# Reshaping a minibinder against a Bet v I family protein

The binder covers a broad surface of helices, strands and loops, where aromatic and aliphatic side chains mix with polar ones. The target is a Bet v I/Major latex protein domain-containing protein from rosids.

Target sequence: MCVTIFTQEFNTSVSPTKLFNALILDSHNLVPKLVPQSIKSIEFIQGDGGLGSIKQTNFPEGSYFKYLKHKIDDLDADNLMCKFTLIEGGVLGDKLESISYEVKMEASGSGSGSVCKMTSHYHTKGEFVIKEGGINDGKDKALGLYKLVEEYLLANPNVYA

The starting minibinder has 63 residues and three helices: GKRKEFYGLFLLLTPQEAFALRDIFVEQIIEANEDEGITEEEAEEIFEEEFERQQETLREAIQ

This is the structural model for those sequences.
Amino acid sequence: MCVTIFTQEFNTSVSPTKLFNALILDSHNLVPKLVPQSIKSIEFIQGDGGLGSIKQTNFPEGSYFKYLKHKIDDLDADNLMCKFTLIEGGVLGDKLESISYEVKMEASGSGSGSVCKMTSHYHTKGEFVIKEGGINDGKDKALGLYKLVEEYLLANPNVYA
Amino acid sequence: GKRKEFYGLFLLLTPQEAFALRDIFVEQIIEANEDEGITEEEAEEIFEEEFERQQETLREAIQ
Repeated sequence: MCVTIFTQEFNTSVSPTKLFNALILDSHNLVPKLVPQSIKSIEFIQGDGGLGSIKQTNFPEGSYFKYLKHKIDDLDADNLMCKFTLIEGGVLGDKLESISYEVKMEASGSGSGSVCKMTSHYHTKGEFVIKEGGINDGKDKALGLYKLVEEYLLANPNVYA
Repeated sequence: GKRKEFYGLFLLLTPQEAFALRDIFVEQIIEANEDEGITEEEAEEIFEEEFERQQETLREAIQ
């Protein structure tokens, strides 16, 4: 088994607490609302979101993958940190055992915004090697769910206040 | 109609993650279409089309 590690940062003018509340604590409600055509539902099938909880993401009918299950490995709301692991579904199979994530949000050094640091650990099986496909993979910057939530929070300044 | 989309999963991944996992996605596409017998090249095209669809949708939603 081999481990490949990626680290990425996202900078925003949204406060760290609002960002954490939306992306981490309430994402199971918010995400299906923002992109129902892409995410059918997110629900806790075990626990209520704290340590040891299991969160299942369900994709709409017709998707290549039906679901993902993530386990909450650590949740520290006071320090705006969450660790969670993809334990079932999606890309997991005979080549990839799991993906563990650590997300930490901090106040921007120069203002009221945030820096979100995301680290992922890919646990591979057998001879499979993650293609660390060069920096060009980030040049078009898939804005991802992160940018969509940012836009929502900027347009709705009173939520998660 | 045809309902073969990765869109939700690509929304949850960063671009770097999606491309780092390209070979896994391609193999999953082939497995999901084993009755049709698609080639690796066809699966690569589907992967890239799905990723581009996600990018277009995000650009529109963020406008």

Every structure and binding effect here comes from computation, not experiment. Each step swaps binder residues in the best design so far and is compared with that design.

## Step 1

In which direction do p.Tyr7Trp and p.Ile24Val push binding?

Prediction: Nowhere; it stays about level. In helix 1, Trp7 keeps target Ser38 and adds Gln37. In helix 2, Val24 still meets target Val91, Lys95 and Phe128 but loses Leu96, so a shorter hydrophobic side chain seems tolerable. The starting design stays.

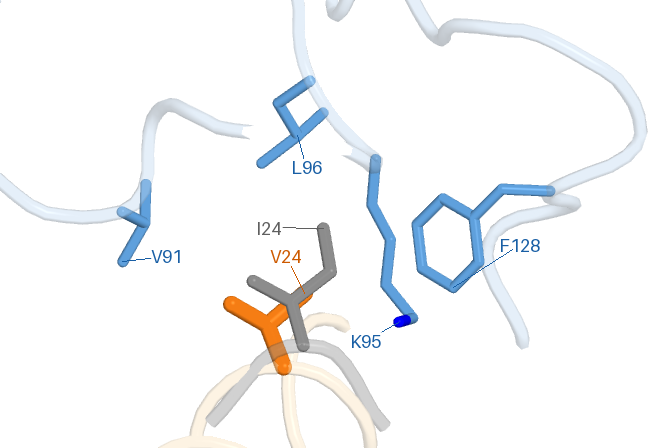
The p.Ile24Val swap near target Val91, Lys95, Leu96 and Phe128, with the old side chain gray, the new one orange and target residues blue. These views use one predicted model apiece and draw its polar contacts as dashes; some don't hold up in repeat predictions, and the text doesn't count them.

## Step 2

What does p.Gly8Val do to affinity for the target?

Prediction: It lowers it. Gly8, in helix 1, grazes target Ser38, Ile39 and Phe59, whereas valine makes no lasting contact. Nearby binder Leu11 loses target Val35 and its backbone hydrogen bond to Leu145. The added bulk probably shifts the helix, and the swap is dropped.

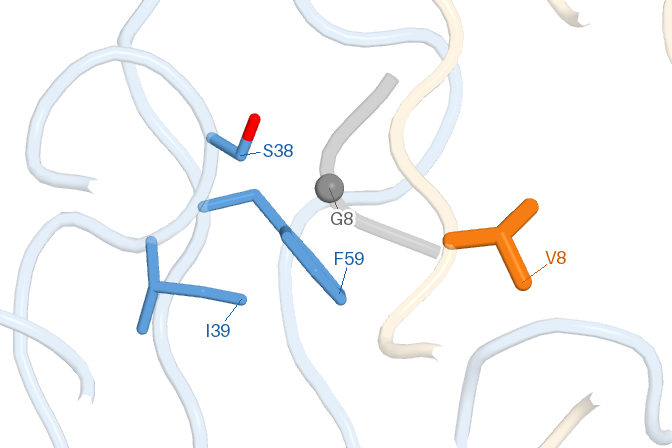
The p.Gly8Val swap beside target Ser38, Ile39 and Phe59.

## Step 3

With p.Phe6Leu, p.Ile29Trp and p.Ile62Val, does the binder hold the target more tightly or more loosely?

Prediction: More loosely. Leu6, in the opening loop, keeps target Tyr64 but loses Phe65. Trp29, in helix 2, only brushes Tyr64, which isoleucine rested against. Val62, in helix 3, trades target Lys147 for Leu148 and Glu151. Weaker contact with the aromatic pair may explain the decline, and the swaps are discarded.

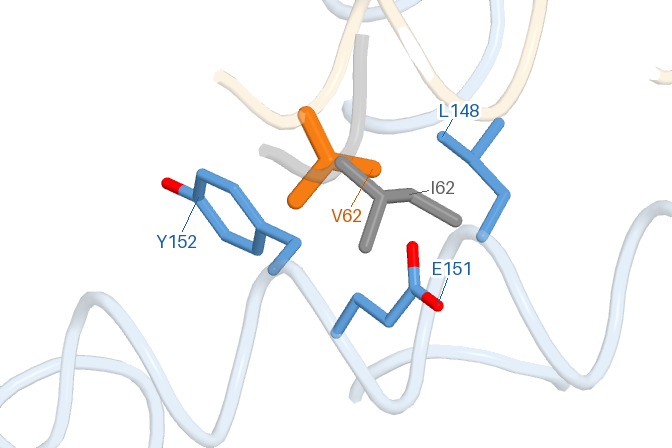
The p.Ile62Val swap near target Leu148, Glu151 and Tyr152, with the old binder overlaid on the new pose.

## Step 4

Do p.Glu5Thr and p.Leu9Glu leave binding better or worse?

Prediction: Better. Loop residue Thr5 keeps the backbone hydrogen bond to target Tyr64 and adds one to Gly62. In helix 1, Glu9 gives up target Leu68 but still lies against Phe59 and Phe65, while hydrogen bonding to Ser63 and the Phe65 backbone. Either swap could help by securing this target loop. Both carry forward.

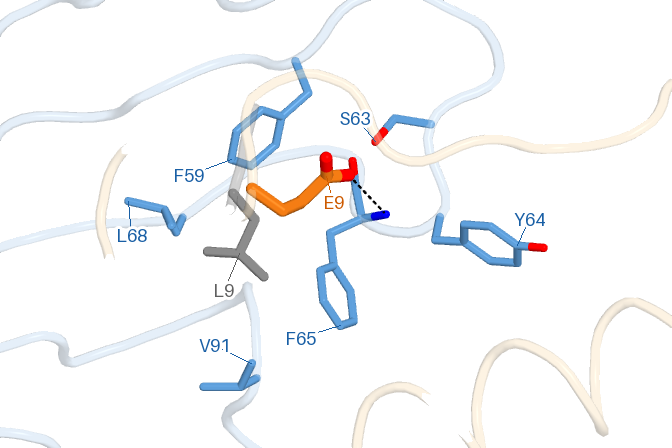
The p.Leu9Glu swap among target Phe59, Ser63, Tyr64, Phe65, Leu68 and Val91.

## Step 5

Which way do p.Ile24Phe, p.Phe25Tyr and p.Leu58Glu move binding?

Prediction: Downward. Phe24 loses target Val91, Lys95 and Leu96, retaining only Phe128, and Tyr25 loses target Phe65. In helix 3, Glu58 gives up target Leu143 and merely skims Gly144. Each sheds nonpolar contact, so any could be responsible. None is kept.

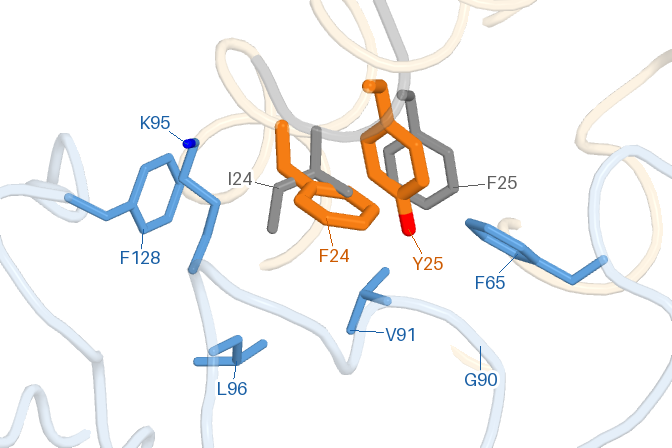
The p.Ile24Phe and p.Phe25Tyr swaps near target Phe65, Val91, Lys95, Leu96 and Phe128.

## Step 6

How do p.Glu9Gln, p.Glu17Asp and p.Ile24Ala affect affinity?

Prediction: They leave it about unchanged. Gln9 keeps target Phe59 and Phe65 but loses glutamate's hydrogen bonds. In helix 2, Asp17 bonds to target Tyr101 and Tyr122 instead of Ser120 and Tyr122. Ala24 reaches only target Phe128. The contacts do not clearly explain why these losses cost so little. The step 4 design stays.

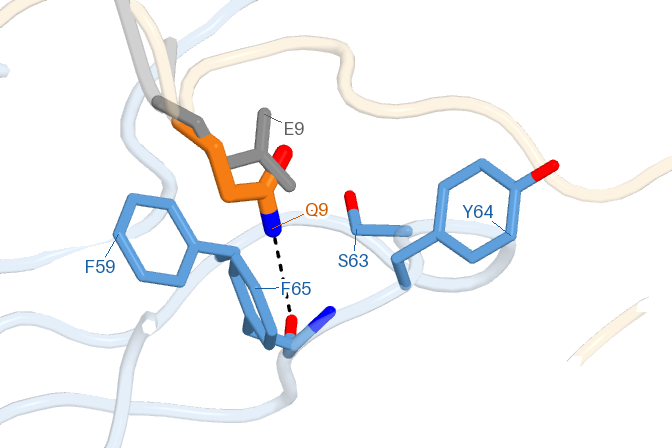
The p.Glu9Gln swap near target Phe59, Ser63, Tyr64 and Phe65.

## Step 7

Does the variant with p.Thr5Ser and p.Glu27Gln bind more tightly or more loosely?

Prediction: Neither; it binds about as well. Ser5 preserves the backbone bonds to target Gly62 and Tyr64. In helix 2, Gln27 loses a salt bridge to target Lys95 but also removes a negative charge near Asp94, effects that may cancel. Neither swap is adopted.

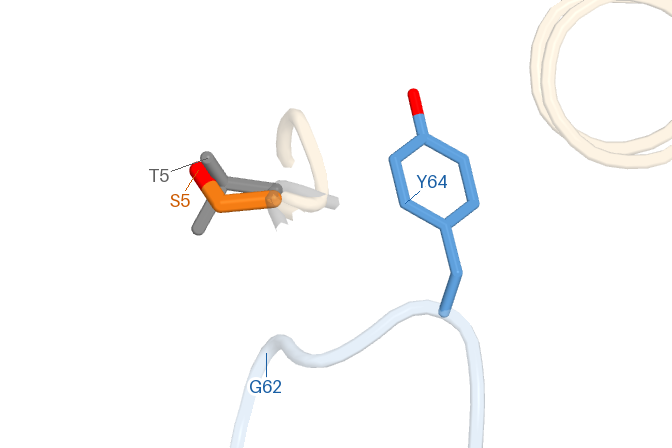
The p.Thr5Ser swap beside target Gly62 and Tyr64.

## Step 8

Is binding better or worse after p.Glu17Lys?

Prediction: Better. Like glutamate, Lys17 lies against target Phe6 and Tyr122, but it hydrogen bonds to Gln8 rather than Ser120 and Tyr122. Its long, flexible chain may suit these strands. Binder Phe19 and Phe51 also gain contact with target Lys139, so the benefit may be partly indirect. Lys17 carries forward.

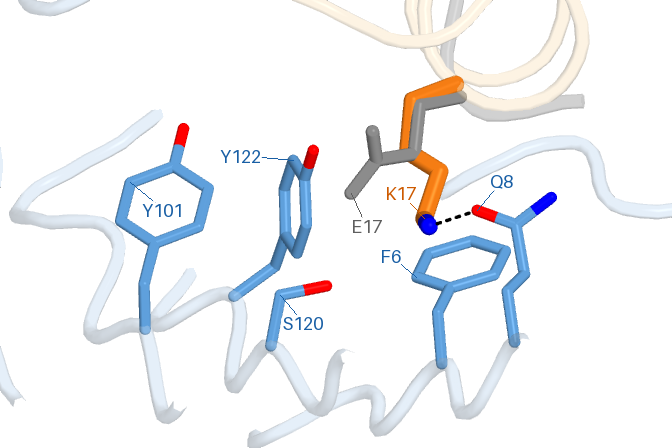
The p.Glu17Lys swap near target Phe6, Gln8, Tyr101, Ser120 and Tyr122.

## Step 9

In which direction do p.Leu12Arg, p.Ala20Arg and p.Phe25Leu push binding?

Prediction: Steeply downward. Arg12, in helix 1, keeps target Phe59 but loses Ile39 and Leu68. Arg20, in helix 2, reaches target Phe6, Gln8 and Tyr122 but loses alanine's backbone bond to Lys131. Leu25 loses target Val91. Placing two bulky charges among nonpolar groups is plausibly costly. All are dropped.

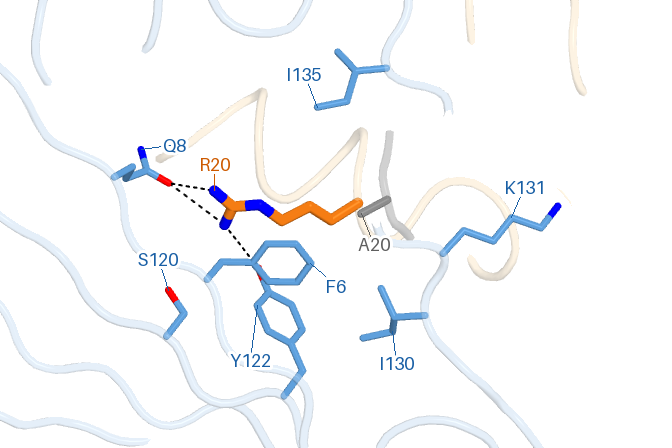
The p.Ala20Arg swap near target Phe6, Gln8, Tyr122 and Lys131.

## Step 10

What do p.Leu11Val and p.Gln28Ile do to affinity?

Prediction: They lower it. In helix 1, Val11 keeps target Leu145 and gains a backbone bond to it, but no longer reaches Ile39. In helix 2, Ile28 adds target Tyr64 to its Phe65 contact. Valine's shorter reach may matter, though this step cannot separate the swaps. Neither is kept.

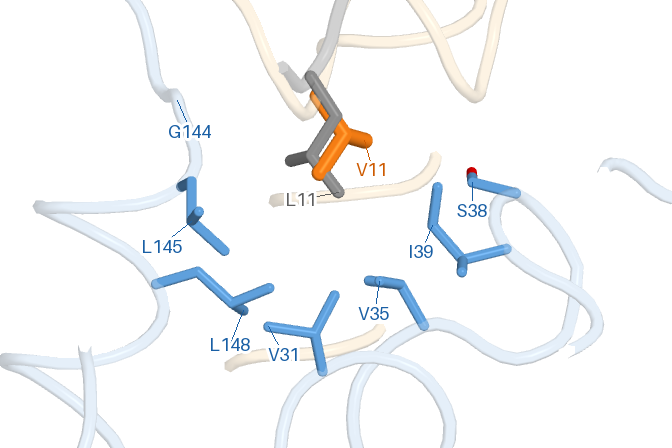
The p.Leu11Val swap among target Val35, Ile39, Gly144 and Leu145.

## Step 11

Do p.Tyr7Asn and p.Thr57Ile tighten or loosen binding?

Prediction: Neither; it is about the same. Asn7 meets target Ser38 as tyrosine did, suggesting that the ring is dispensable. In helix 3, Ile57 settles against target Gln37, which threonine only grazed. The step 8 design stays.

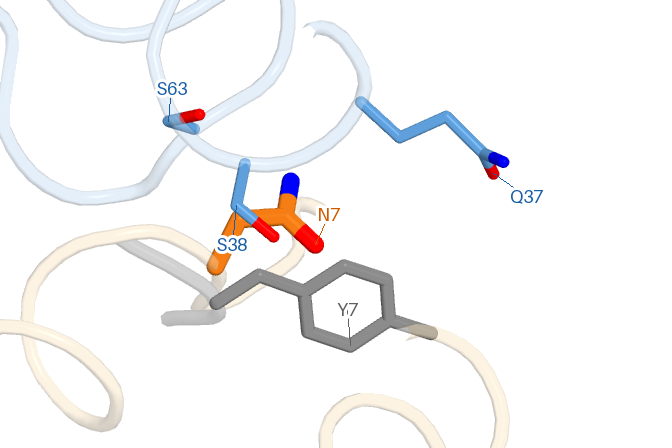
The p.Tyr7Asn swap near target Gln37, Ser38 and Ser63.

## Step 12

Do p.Leu21Tyr and p.Gln28Phe leave binding better or worse?

Prediction: Much worse. In helix 2, Tyr21 trades target Leu96 for Phe6 and hydrogen bonds to Tyr122, while Phe28 adds target Val91. However, binder Lys17 loses target Tyr122, and binder Ile24 loses target Lys95. The larger rings may displace their neighbours. Both are discarded.

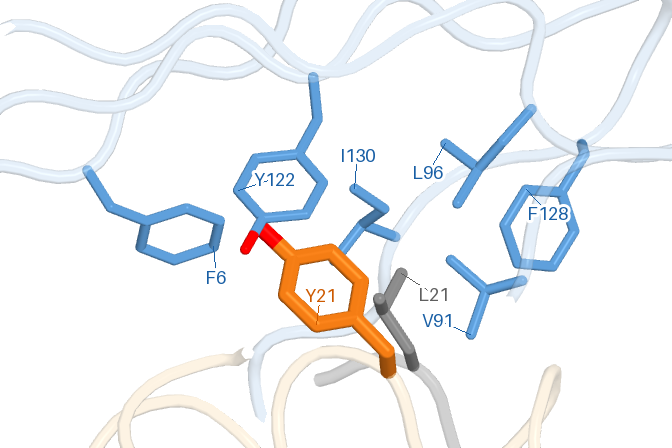
The p.Leu21Tyr swap near target Phe6, Leu96, Tyr122 and Ile130.

## Step 13

Which way do p.Ile24His, p.Arg59Leu and p.Ile62Tyr move binding?

Prediction: Sharply downward. His24 hydrogen bonds to the backbone of target Val91 but loses Leu96, putting a polar ring in a largely nonpolar site. In helix 3, Leu59 loses arginine's contact with target Leu143, and Tyr62 exchanges Leu143 and Glu151 for Leu148. Either region could account for the fall. None carries forward.

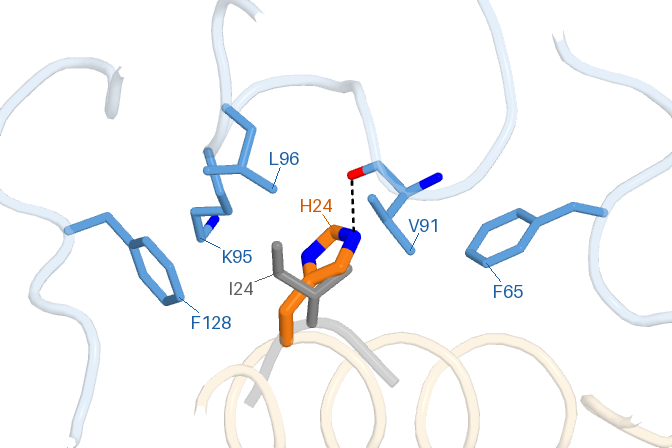
The p.Ile24His swap among target Phe65, Val91, Lys95, Leu96 and Phe128.

## Step 14

How do p.Lys17Glu, p.Asn33Tyr and p.Thr57Ile affect affinity?

Prediction: They raise it. The restored Glu17 leaves target Phe6 and Gln8, lies against Tyr101 and Tyr122, and hydrogen bonds to the latter. Tyr33, in helix 2, has no lasting contact, where asparagine brushed target Tyr64. Ile57 meets target Gln37, and binder Glu31 gains a hydrogen bond to target Tyr64.

Since lysine alone beat glutamate in step 8, and Ile57 featured in a neutral step, the source of the gain is unclear. All three carry forward.

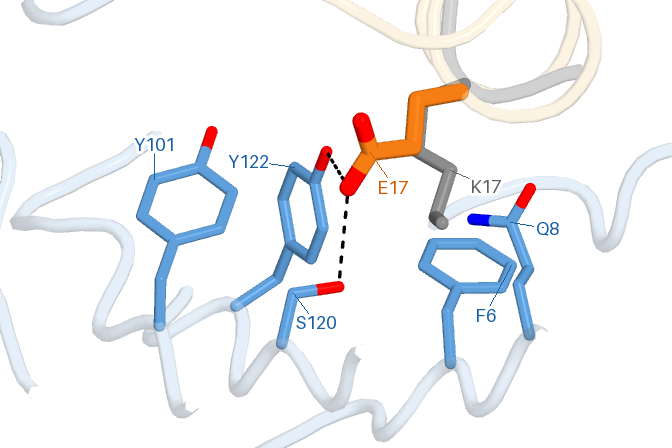
The p.Lys17Glu swap near target Phe6, Gln8, Tyr101, Ser120 and Tyr122.

## Step 15

With p.Thr5Gln and p.Ile62Lys, is the target held more tightly or more loosely?

Prediction: Far more loosely. Gln5 loses the backbone bond to target Gly62. Lys62 forms a salt bridge with target Glu151 but abandons Leu143 and Leu148, and binder Leu11 loses target Ile39 and Leu145. The new charge pair apparently cannot offset these losses. Both swaps are dropped.

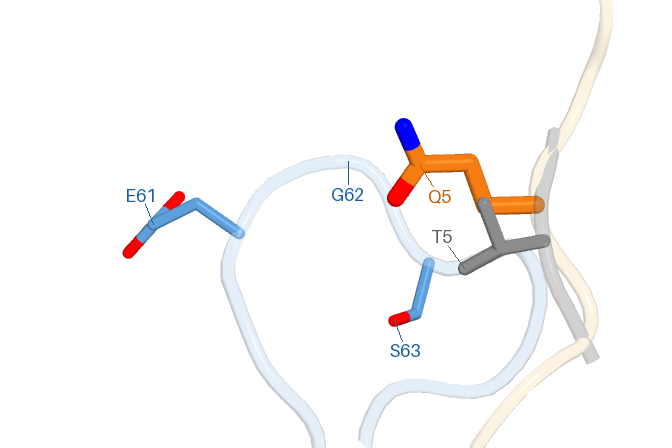
The p.Thr5Gln swap beside target Glu61, Gly62 and Ser63.

## Step 16

Is binding better or worse with p.Glu9Gln, p.Ile57Tyr and p.Leu58Phe?

Prediction: Worse. Gln9 trades target Phe59 and Gly90 for Val91. Tyr57 hydrogen bonds to target Gln37, while Phe58 keeps Leu148 but loses Leu143 and Gly144. Gln9 was tolerated in step 6, so the bulkier helix 3 residues are the likelier cause. None is kept.

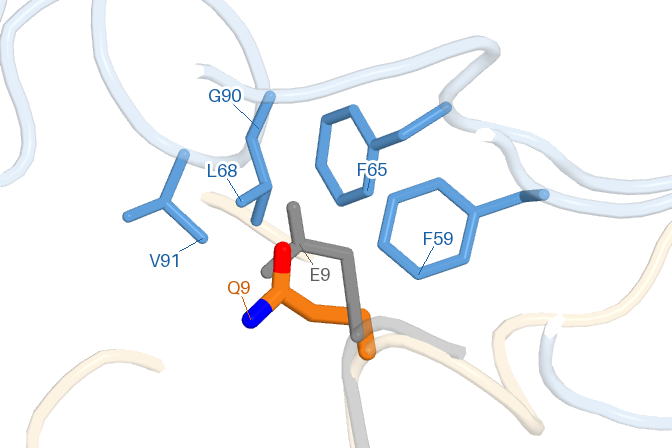
The p.Glu9Gln swap near target Phe59, Phe65, Gly90 and Val91.

## Step 17

In which direction does p.Leu11Val alone push binding?

Prediction: Downward. Leucine spans target Val35, Ile39 and Leu145, whereas valine reaches only Ile39. This isolated swap supports the suspicion from step 10 that the hydrophobic site needs leucine's length. Leu11 stays.

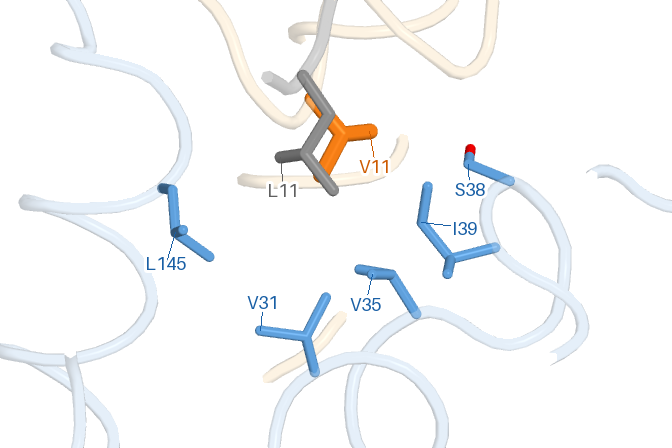
The p.Leu11Val swap among target Val31, Val35, Ser38, Ile39 and Leu145.

## Step 18

What do p.Phe6Gln, p.Ile57Val and p.Leu58Ile do to affinity?

Prediction: They lower it greatly. Gln6 replaces ring contacts with target Tyr64 and Phe65 by a backbone bond to Tyr64, and binder Thr5 loses its backbone bonds to the target. Val57 keeps target Gln37, but Ile58 loses Leu143 and Leu148. Both ends of the binder seem to lose their seating. All are discarded.

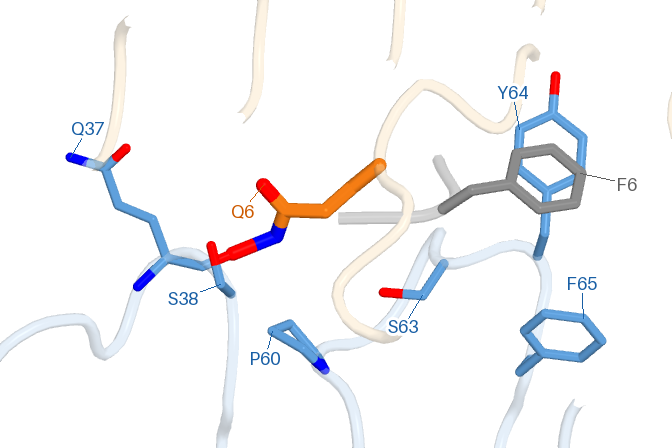
The p.Phe6Gln swap near target Ser63, Tyr64 and Phe65.

## Step 19

Do p.Ala20Ile and p.Ile24Asn tighten or loosen binding?

Prediction: They loosen it greatly. Ile20 keeps target Phe6 and adds Ile130, which binder Leu21 loses. Asn24 exchanges isoleucine's nonpolar contacts for a hydrogen bond to the backbone of target Val91. Since alanine was tolerated at 24, polarity there or crowding at 20 is likelier to blame than lost contact alone. Neither is kept.

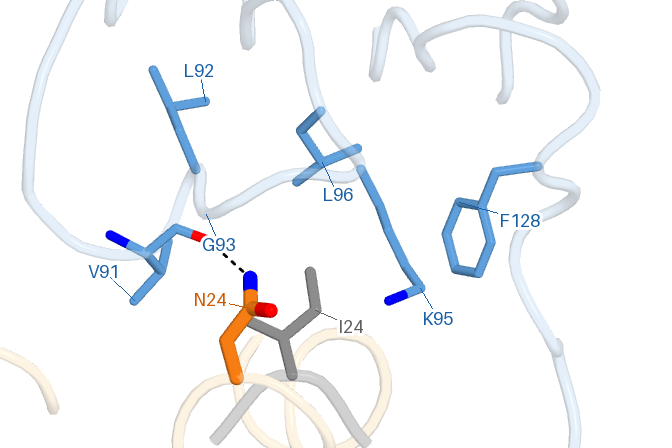
The p.Ile24Asn swap near target Val91, Lys95, Leu96 and Phe128.

## The resulting design

The best design overall comes from step 14. It differs from the start by p.Glu5Thr, p.Leu9Glu, p.Asn33Tyr and p.Thr57Ile, and is predicted to bind far better, with a confidently modelled interface.

Final sequence: GKRKTFYGEFLLLTPQEAFALRDIFVEQIIEAYEDEGITEEEAEEIFEEEFERQQEILREAIQ

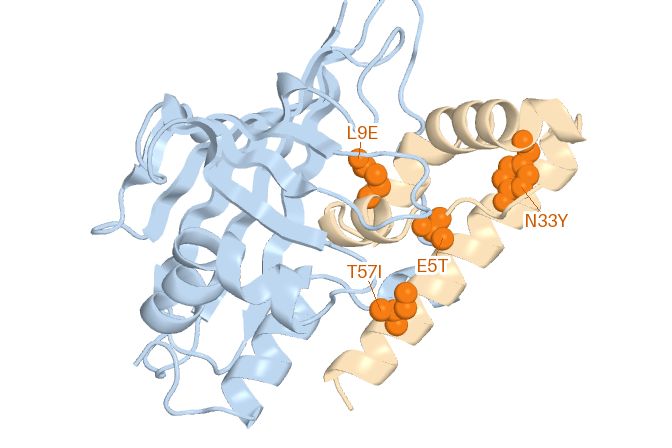
The whole final complex, with the target pale blue, the binder pale orange and side chains that differ from the start as orange spheres.

## What this target wants

The clearest predicted preferences are in helix 1: glycine at binder position 8, and leucine at 11 to span target Val35, Ile39 and Leu145. Valine at either lowers predicted binding on its own.

Most other preferences rest on combined swaps and are less certain. Around target Tyr64 and Phe65, the predictions favor threonine or serine at binder position 5, phenylalanine at 6 and 25, and glutamate at 9, with glutamine sometimes tolerated. They also favor binder Leu12 against target Ile39, Phe59 and Leu68.

Along helix 2, they favor a polar residue of either charge at 17, facing target Tyr122, then small alanine at 20 and leucine at 21. Position 24, by target Val91 and Phe128, suits an aliphatic side chain no larger than isoleucine. In helix 3, binder Leu58 and Ile62 are favored against target Leu143 and Leu148.

The predictions argue against extra bulk at binder positions 8, 20 and 21, aromatic or polar residues at 24, and charges at 12, 58 and 62. In these models, variants that trade a hydrophobic fit for a new hydrogen bond or salt bridge usually fare worse.